Mutations in a minibinder against a DUF6268 domain-containing protein

The starting design is a 67-residue minibinder with four strands, set against the strands of a DUF6268 domain-containing protein from Marinifilum breve. All structures and outcomes described here are model predictions rather than experimental results.

Target sequence, possibly a single domain of the protein: MFSFMWKYKEKWSFNLGFPRFQIKYKVGKNTEIGTNLTMVGDNYTLSKTLYNEEKKMDNVRIMNMGGGLQLNQKLYKMINLKLSSGFTFNRRFDFLDDKDRIMKFDLDNDWFMKLGVSIGL

Starting binder sequence: QIPWFYIEVSSGVLLIDGEEYELIIFQFEFLDKDGNKKSVLVLFMRKKGDPKFYYLEFVKEEKLNSN

The two are predicted to dock like this:
Amino acid sequence: MFSFMWKYKEKWSFNLGFPRFQIKYKVGKNTEIGTNLTMVGDNYTLSKTLYNEEKKMDNVRIMNMGGGLQLNQKLYKMINLKLSSGFTFNRRFDFLDDKDRIMKFDLDNDWFMKLGVSIGL
Amino acid sequence: QIPWFYIEVSSGVLLIDGEEYELIIFQFEFLDKDGNKKSVLVLFMRKKGDPKFYYLEFVKEEKLNSN
């Protein structure tokens, strides 16, 4: 894991690293656009299911890479929106049951969309 | 911590025992001002051509090192 970060002419921001590569540009005072490439790995525990098969499933591990465009928009001093869209690739779901058996599935490349909101209180 | 909420939606196809399953994947994240983070992964899965959907919900909770 490494990262090299620098800004150029106060409008450009670069994060040239791993697991995140990011380039951002300030279009205006409250608006920033960018692109990124990120490796993601995460682990989740089963909490609820409908139409469950009789096989028990405890956890899922997701692993993927994703790249796309992002927009960061400040609406007021307290409200920030983040929108992004792009493609995910090198995608894998590892499902674990209660007997520590792992079922591994690769997913085809596909799109994603992301919406984020933060509010400073 | 500044509280925030994210929704990510994506799609995919899984092969399970030679059968294609279509997925709609939702990922929700919520962080409160005290650093408590909850992440929810929701999978809607359907065998291609089958009207029946399977729903799976997975969770992750963590505390961030900021208070």
């Amino acid at each position: 894991m490494f990262s090299f970060m620098w800004k150029y002419k106060e409008k450009w921001s670069f994060n040239l690293g791993f697991p995140r590569f990011q380039i951002k540009y300030k279009v205006g005072k409250n608006t920033e656009i960018g692109t990124n490439l990120t490796m993601v790995g995460d682990n989740y525990t089963l909490s609820k299911t409908l139409y469950n098969e009789e096989k028990k499933m405890d956890n899922v591990r997701i692993m993927n890479m994703g790249g796309g465009l992002q927009l960061n928009q400040k609406l007021y001093k307290m409200i920030n929106l983040k929108l992004s869209s792009g493609f995910t690739f090198n995608r894998r779901f590892d499902f674990l049951d209660d007997k520590d058996r792992i079922m591994k599935f690769d997913l085809d490349n596909d799109w994603f969309m992301k919406l984020g909101v933060s509010i400073g209180l | 911590q500044i509280p925030w909420f994210y929704i990510e939606v994506s799609s995919g196809v899984l092969l399970i025992d030679g059968e294609e399953y279509e997925l709609i994947i939702f990922q929700f994240e919520f962080l409160d001002k005290d650093g408590n983070k909850k992440s929810v992964l929701v999978l809607f899965m359907r065998k291609k051509g089958d009207p029946k959907f399977y729903y799976l919900e997975f969770v992750k909770e963590e505390k961030l090192n900021s208070n």

Binder strand 1 pairs, backbone to backbone, with target M113, L115 and V117, while strand 4 pairs with the target stretch from T45 to L50. Binder strands 2 and 3 meet the target's aromatic Y44, F93 and F95. Each design is made from the best design so far and compared with it, and mutations carry forward only where stated.

(1) The variant with Y to R at position 54, Y to W at position 55 and K to L at position 60 has lower predicted affinity than the starting design. All lie in strand 4. Originally, binder Y54 rests on target Y51, binder Y55 pairs with target L50, and binder K60 forms a salt bridge with target D42. Leucine cannot keep that bridge, which may contribute, but the new pose is too uncertain to assign a cause.

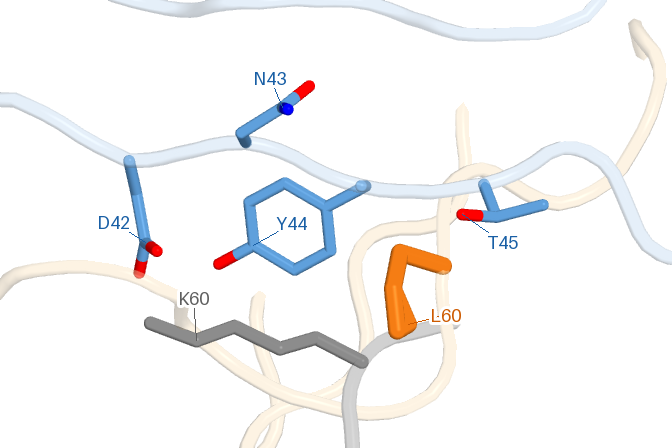
K to L at position 60, laid onto the earlier pose, with the old side chain gray, the new one orange and target D42, N43, Y44 and T45 blue. In every panel, a dashed line is a polar contact in that particular model; only those that persist from model to model count as bonds in the text.

(2) For G to N at position 12 and V to Y at position 13, the model expects binding to fall. These strand 1 residues originally graze the target, the glycine at R91 and D110 and the valine at D106 to D108. Larger side chains may fit poorly here, or glycine's flexibility may matter, but the model cannot place this design reliably.

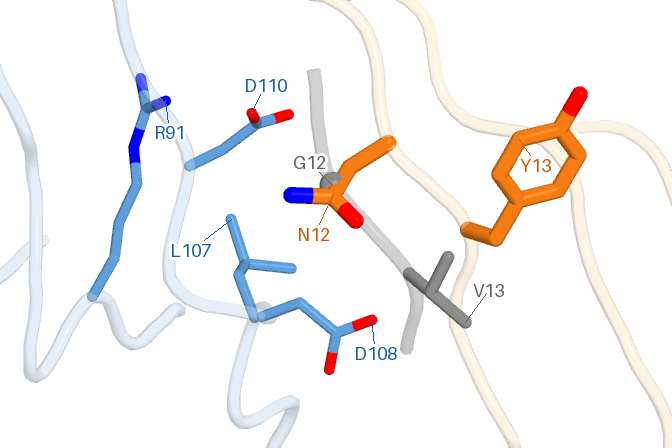
G to N at position 12 and V to Y at position 13, with target R91, L107, D108 and D110.

(3) From what the model says, Q to Y at position 27 likely diminishes binding. Binder Q27, in strand 2, hydrogen bonds to target Y44. A bulky, rigid ring may be unable to reproduce the amide's bonding geometry, although no dependable pose is available to check this. The starting design remains the best design so far.

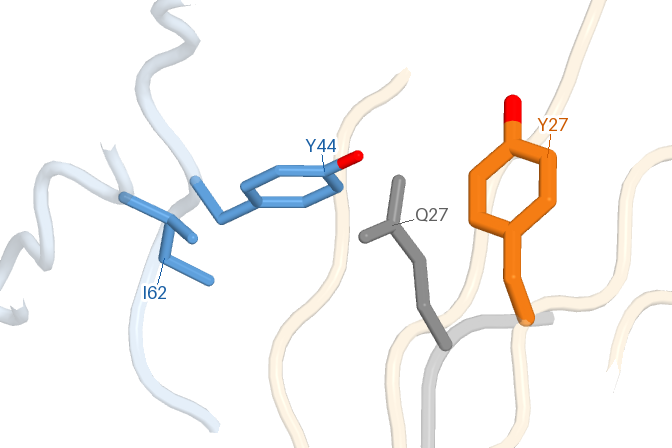
Q to Y at position 27, with target Y44 and I62.

(4) With S to P at position 11 and L to I at position 56, predicted affinity is higher. In strand 1, proline keeps the backbone hydrogen bond to target R91 and trades serine's bond to target D110 for packing against D110 and W111. Neighboring binder S10 gains hydrogen bonds to target R91 and the W111 backbone. In strand 4, position 56 leaves target M57 and only brushes L46 and K48. Proline may hold its neighbor in a favorable shape, though neither mutation is tested alone. Both carry forward.

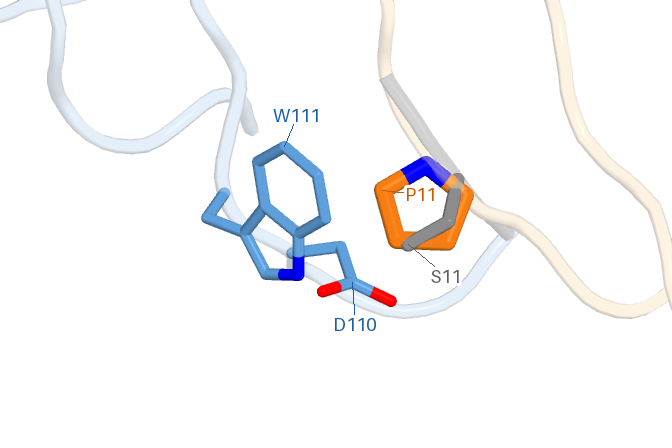
S to P at position 11, with target D110 and W111.

(5) For I to Y at position 25, K to R at position 52 and E to I at position 57, the model expects binding to hold. Binder Y25, in strand 2, stays against target F93 and adds a hydrogen bond to R91. Loop position 52 has no lasting target contact in either form. In strand 4, binder I57 loses the packing on target S47 and K48 but retains the backbone pairing. The gains and losses may be small or may cancel.

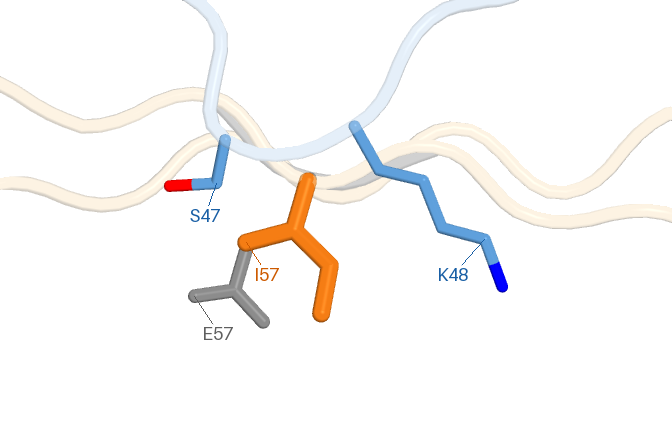
E to I at position 57, with target S47 and K48.

(6) According to the model, E to Y at position 8 likely has little effect on binding. This strand 1 glutamate lies against target K114, and tyrosine reaches target F112 as well. The added aromatic contact brings no evident benefit, and the negative charge appears dispensable.

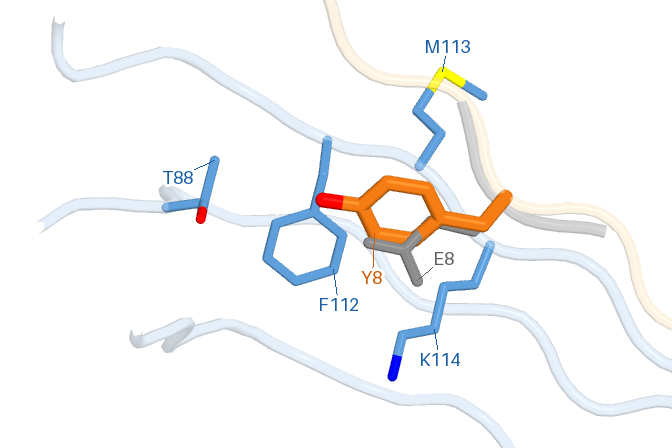
E to Y at position 8, with target T88, F112, M113 and K114.

(7) The variant with Y to N at position 54 is similar in predicted affinity to the best design so far. The strand 4 tyrosine now only skims target L50 and Y51, and asparagine makes no consistent contact. The ring therefore seems to contribute little in this background.

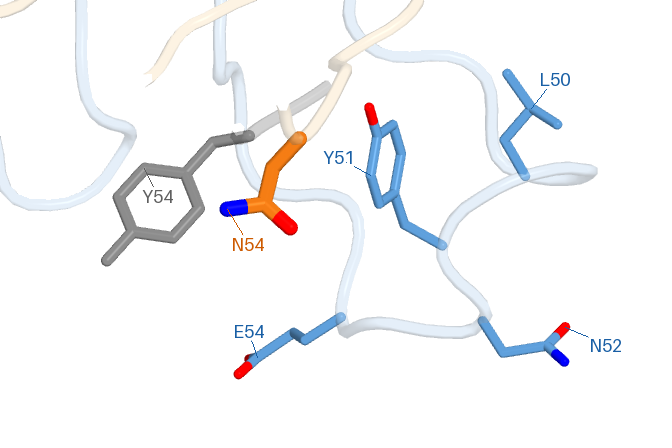
Y to N at position 54, with target L50, Y51, N52 and E54.

(8) For P to R at position 11, the model expects binding to fall sharply. Arginine keeps the backbone bond to target R91 and forms a salt bridge with D110. However, packing on target W111 disappears, as does the bond from binder S10 to that residue's backbone. The charge pair apparently cannot make up for the fit and rigidity of the proline ring.

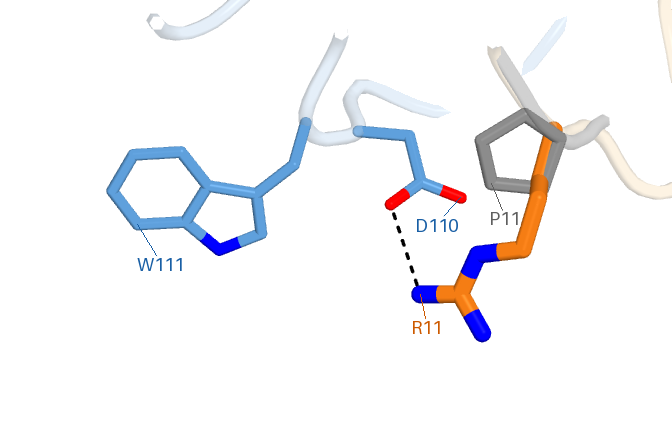
P to R at position 11, with target D110 and W111.

(9) From what the model says, I to N at position 2 with S to W at position 10 likely diminishes binding greatly. Loop position 2 exchanges a backbone bond with target I119 for contact with G120. Binder W10 still lies against target F112 but lacks serine's hydrogen bonds to target R91 and the W111 backbone. Losing this small polar anchor is a plausible cause, though the mutations are not separated.

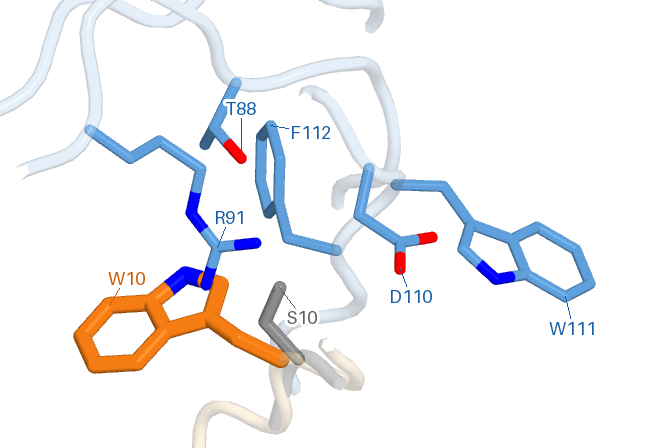
S to W at position 10, with target R91, D110, W111 and F112.

(10) With P to T at position 3, P to Y at position 11 and V to F at position 40, predicted affinity is much lower. The binder shifts: its Y11 backbone now bonds with target M113 instead of R91, and its T3 pairs with target L121. Position 40, in strand 3, loses a faint contact with target Y44. Binder F5 and I7 no longer pair with target V117 and L115, suggesting that the mutations together push strand 1 out of register.

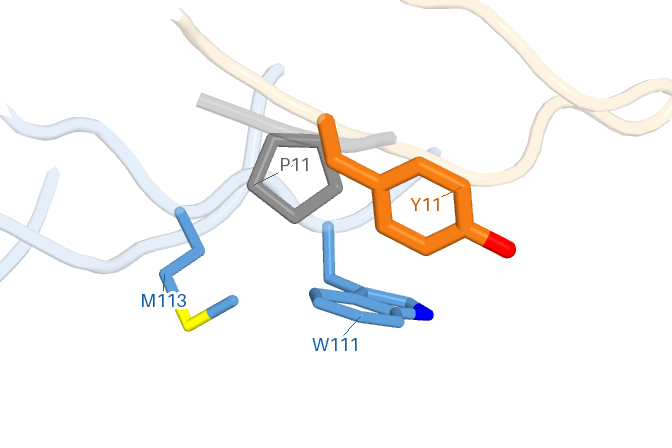
P to Y at position 11, with the old binder laid onto the new pose beside target W111 and M113.

(11) For I to A at position 2, I to V at position 16 and L to I at position 41, the model expects binding to rise. Binder A2 gives up the backbone bond with target I119, while V16 in strand 1 and I41 in strand 3 keep their respective target partners, F105 and Y44. Elsewhere, binder V13 gains a backbone bond with target D108, and binder F58 reaches target I62 and F93. These conservative changes may together let the binder settle more closely. All three carry forward.

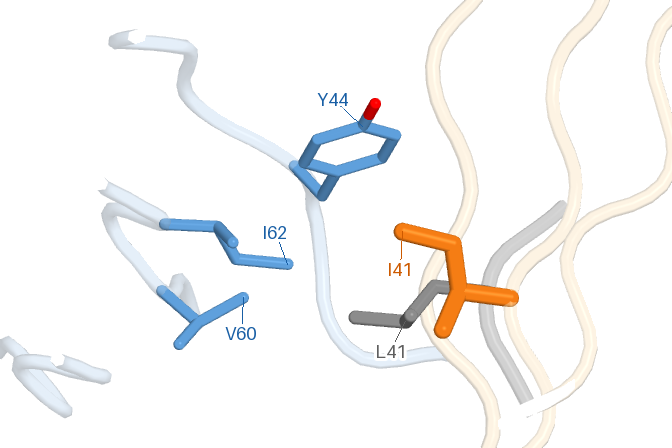
L to I at position 41, with target Y44, V60 and I62.

(12) According to the model, F to Y at position 5 likely enhances binding. Either residue pairs through its backbone with target V117, and the added hydroxyl shows no target contact that explains the gain. Nearby, binder P3 gains a backbone hydrogen bond to target S118, and binder W4 and Y6 settle against target N80 and G116, respectively. The benefit may thus come indirectly, from better seating of strand 1. The mutation carries forward.

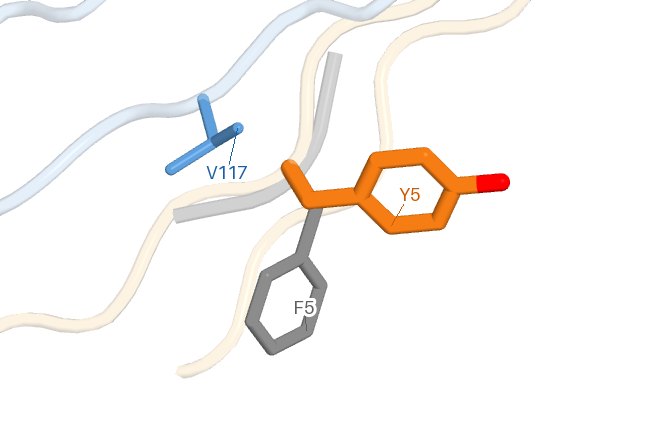
F to Y at position 5, with target V117.

(13) The variant with L to F at position 14 and F to M at position 58 has similar predicted affinity. In strand 1, binder F14 covers target F105 and L107, as leucine does. In strand 4, binder M58 retains target Y44, L46 and V60 but loses I62, F93 and F95. Both sites appear to accept another hydrophobic residue, although opposing effects could be hidden.

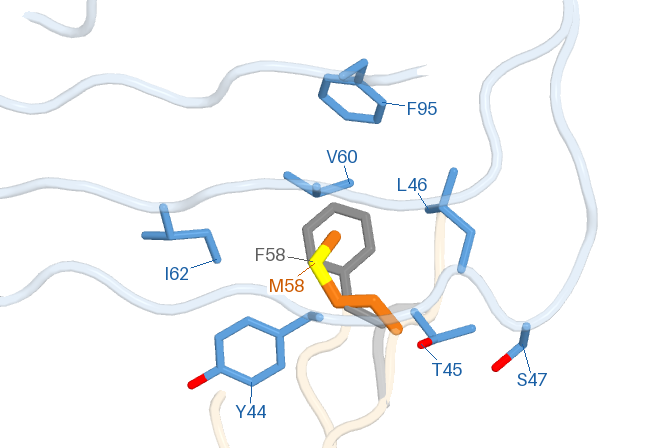
F to M at position 58, with target Y44, L46, V60, I62 and F95.

(14) For P to Y at position 3, the model expects binding to fall. This loop residue swaps its backbone hydrogen bond to target S118 for one with I119, and binder W4 loses contact with target N80. Some strand 4 packing also disappears. Proline may help by restraining the chain as it enters strand 1.

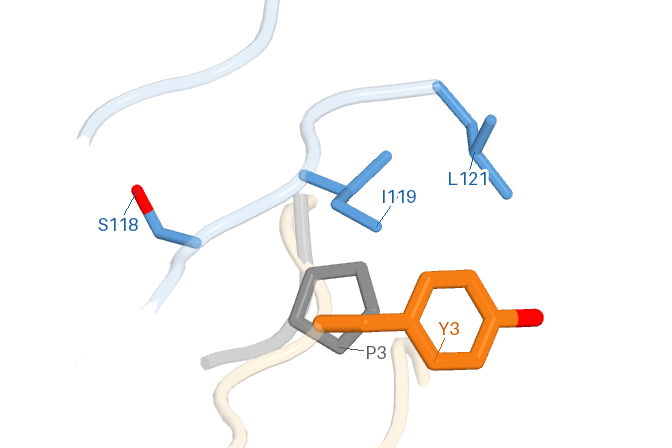
P to Y at position 3, with target S118, I119 and L121.

(15) From what the model says, combining V to K at position 13, S to T at position 39 and F to M at position 58 likely leaves binding about the same. Binder K13 preserves the backbone bond and packing with target D108. Binder T39, in strand 3, rests more fully on target Y44, while binder Q27 loses its hydrogen bond there. Methionine again covers less of the target than phenylalanine, with no clear net cost.

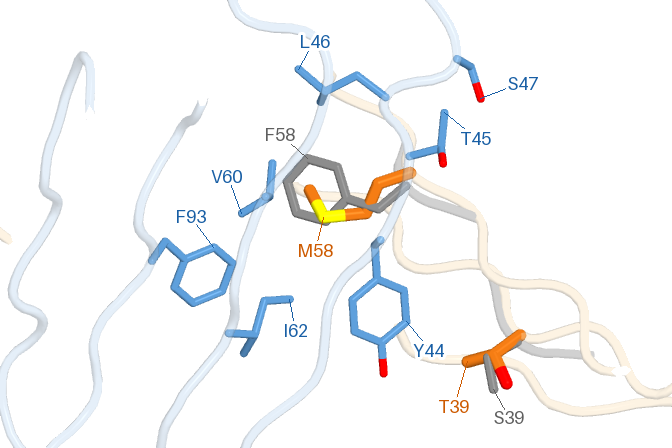
F to M at position 58 and S to T at position 39, with target Y44, L46, V60, I62 and F93.

(16) With V to H at position 16, predicted affinity is similar. Histidine lies against target F105 just as valine does, so this contact seems to tolerate a more polar ring. Binder I56 loses touch with target F95 without an evident penalty.

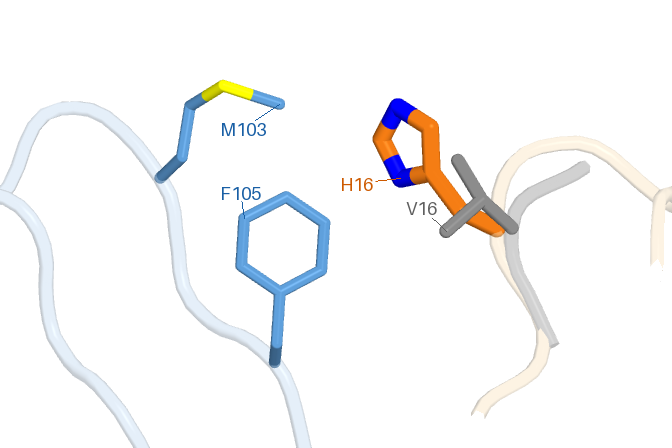
V to H at position 16, with target M103 and F105.

(17) For P to Y at position 3, V to H at position 16 and V to I at position 40, the model expects binding to fall. Binder H16 stays on target F105, and position 40 has no stable contact before or after. Binder Y3 again bonds with target I119 in place of S118, and binder W4 comes away from target N80, K82 and G116. Given designs 14 and 16, position 3 is the likeliest cause.

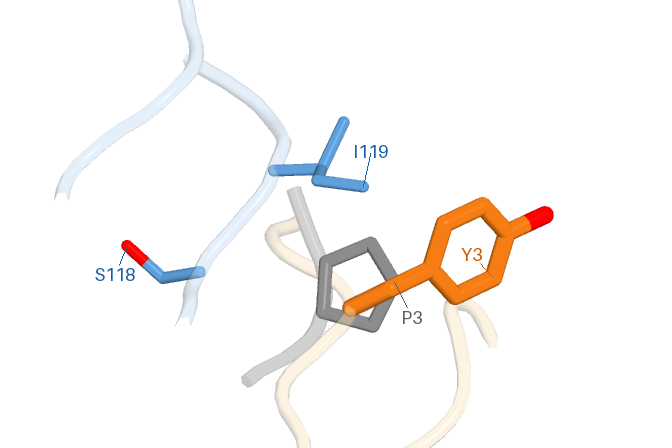
P to Y at position 3, with target S118 and I119.

(18) According to the model, combining S to M at position 10, L to G at position 43 and I to R at position 56 likely diminishes binding greatly. Methionine keeps contact with target F112 but loses the hydrogen bonds to R91 and W111. Glycine removes strand 3 packing on target F93, and arginine abandons the nonpolar target patch of L46, L50 and F95. Strand 4 also changes register, with binder K60 replacing E57 opposite target S47. Any of these changes could contribute.

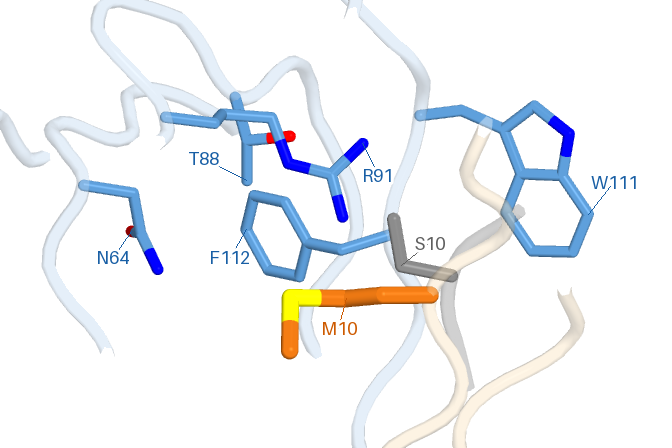
S to M at position 10, with target R91, W111 and F112.

The best design overall is design 12, which is predicted to bind far better than the start. It carries I to A at position 2, F to Y at position 5, S to P at position 11, I to V at position 16, L to I at position 41 and L to I at position 56.

Final binder sequence: QAPWYYIEVSPGVLLVDGEEYELIIFQFEFLDKDGNKKSVIVLFMRKKGDPKFYYIEFVKEEKLNSN

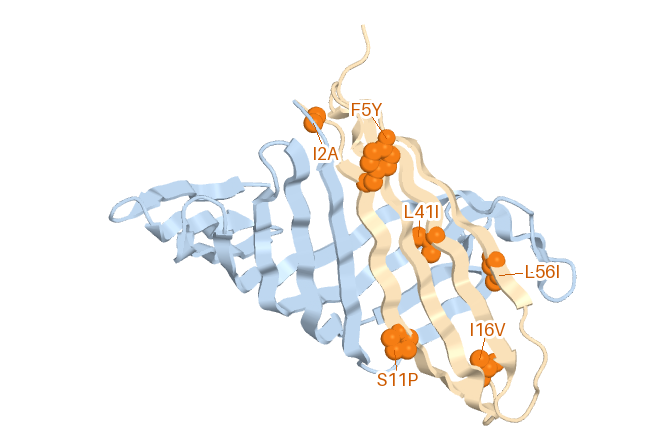
The whole final complex, with the target pale blue, the binder pale orange and side chains that differ from the start as orange spheres.

The predictions favor a binder that keeps strand 1 paired with target M113, L115 and V117, and strand 4 paired with target T45 and S47. Single mutations support proline at binder positions 3 and 11, and tyrosine over phenylalanine at position 5. With less direct evidence, the predictions favor a small hydrogen-bonding serine at position 10, facing target R91 and W111, and a well-seated binder W4.

Across target Y44, L46, F93 and F95, the favored design places hydrophobic side chains at binder positions 25, 41, 43, 56 and 58, with positions 14 and 16 covering target F105. It also retains binder Q27 against target Y44 and binder K60 against target D42. Positions 8, 16 and 54 tolerate the single substitutions tried, and position 58 appears to accept methionine.

The predictions disfavor tyrosine at binder positions 3 and 27 and arginine at position 11. Designs with several mutations also argue against bulky residues at positions 10 and 11, and against stripping the hydrophobic side chains from positions 43 and 56. On this target, an extra salt bridge or aromatic contact appears to be worth less than keeping the paired strands well seated.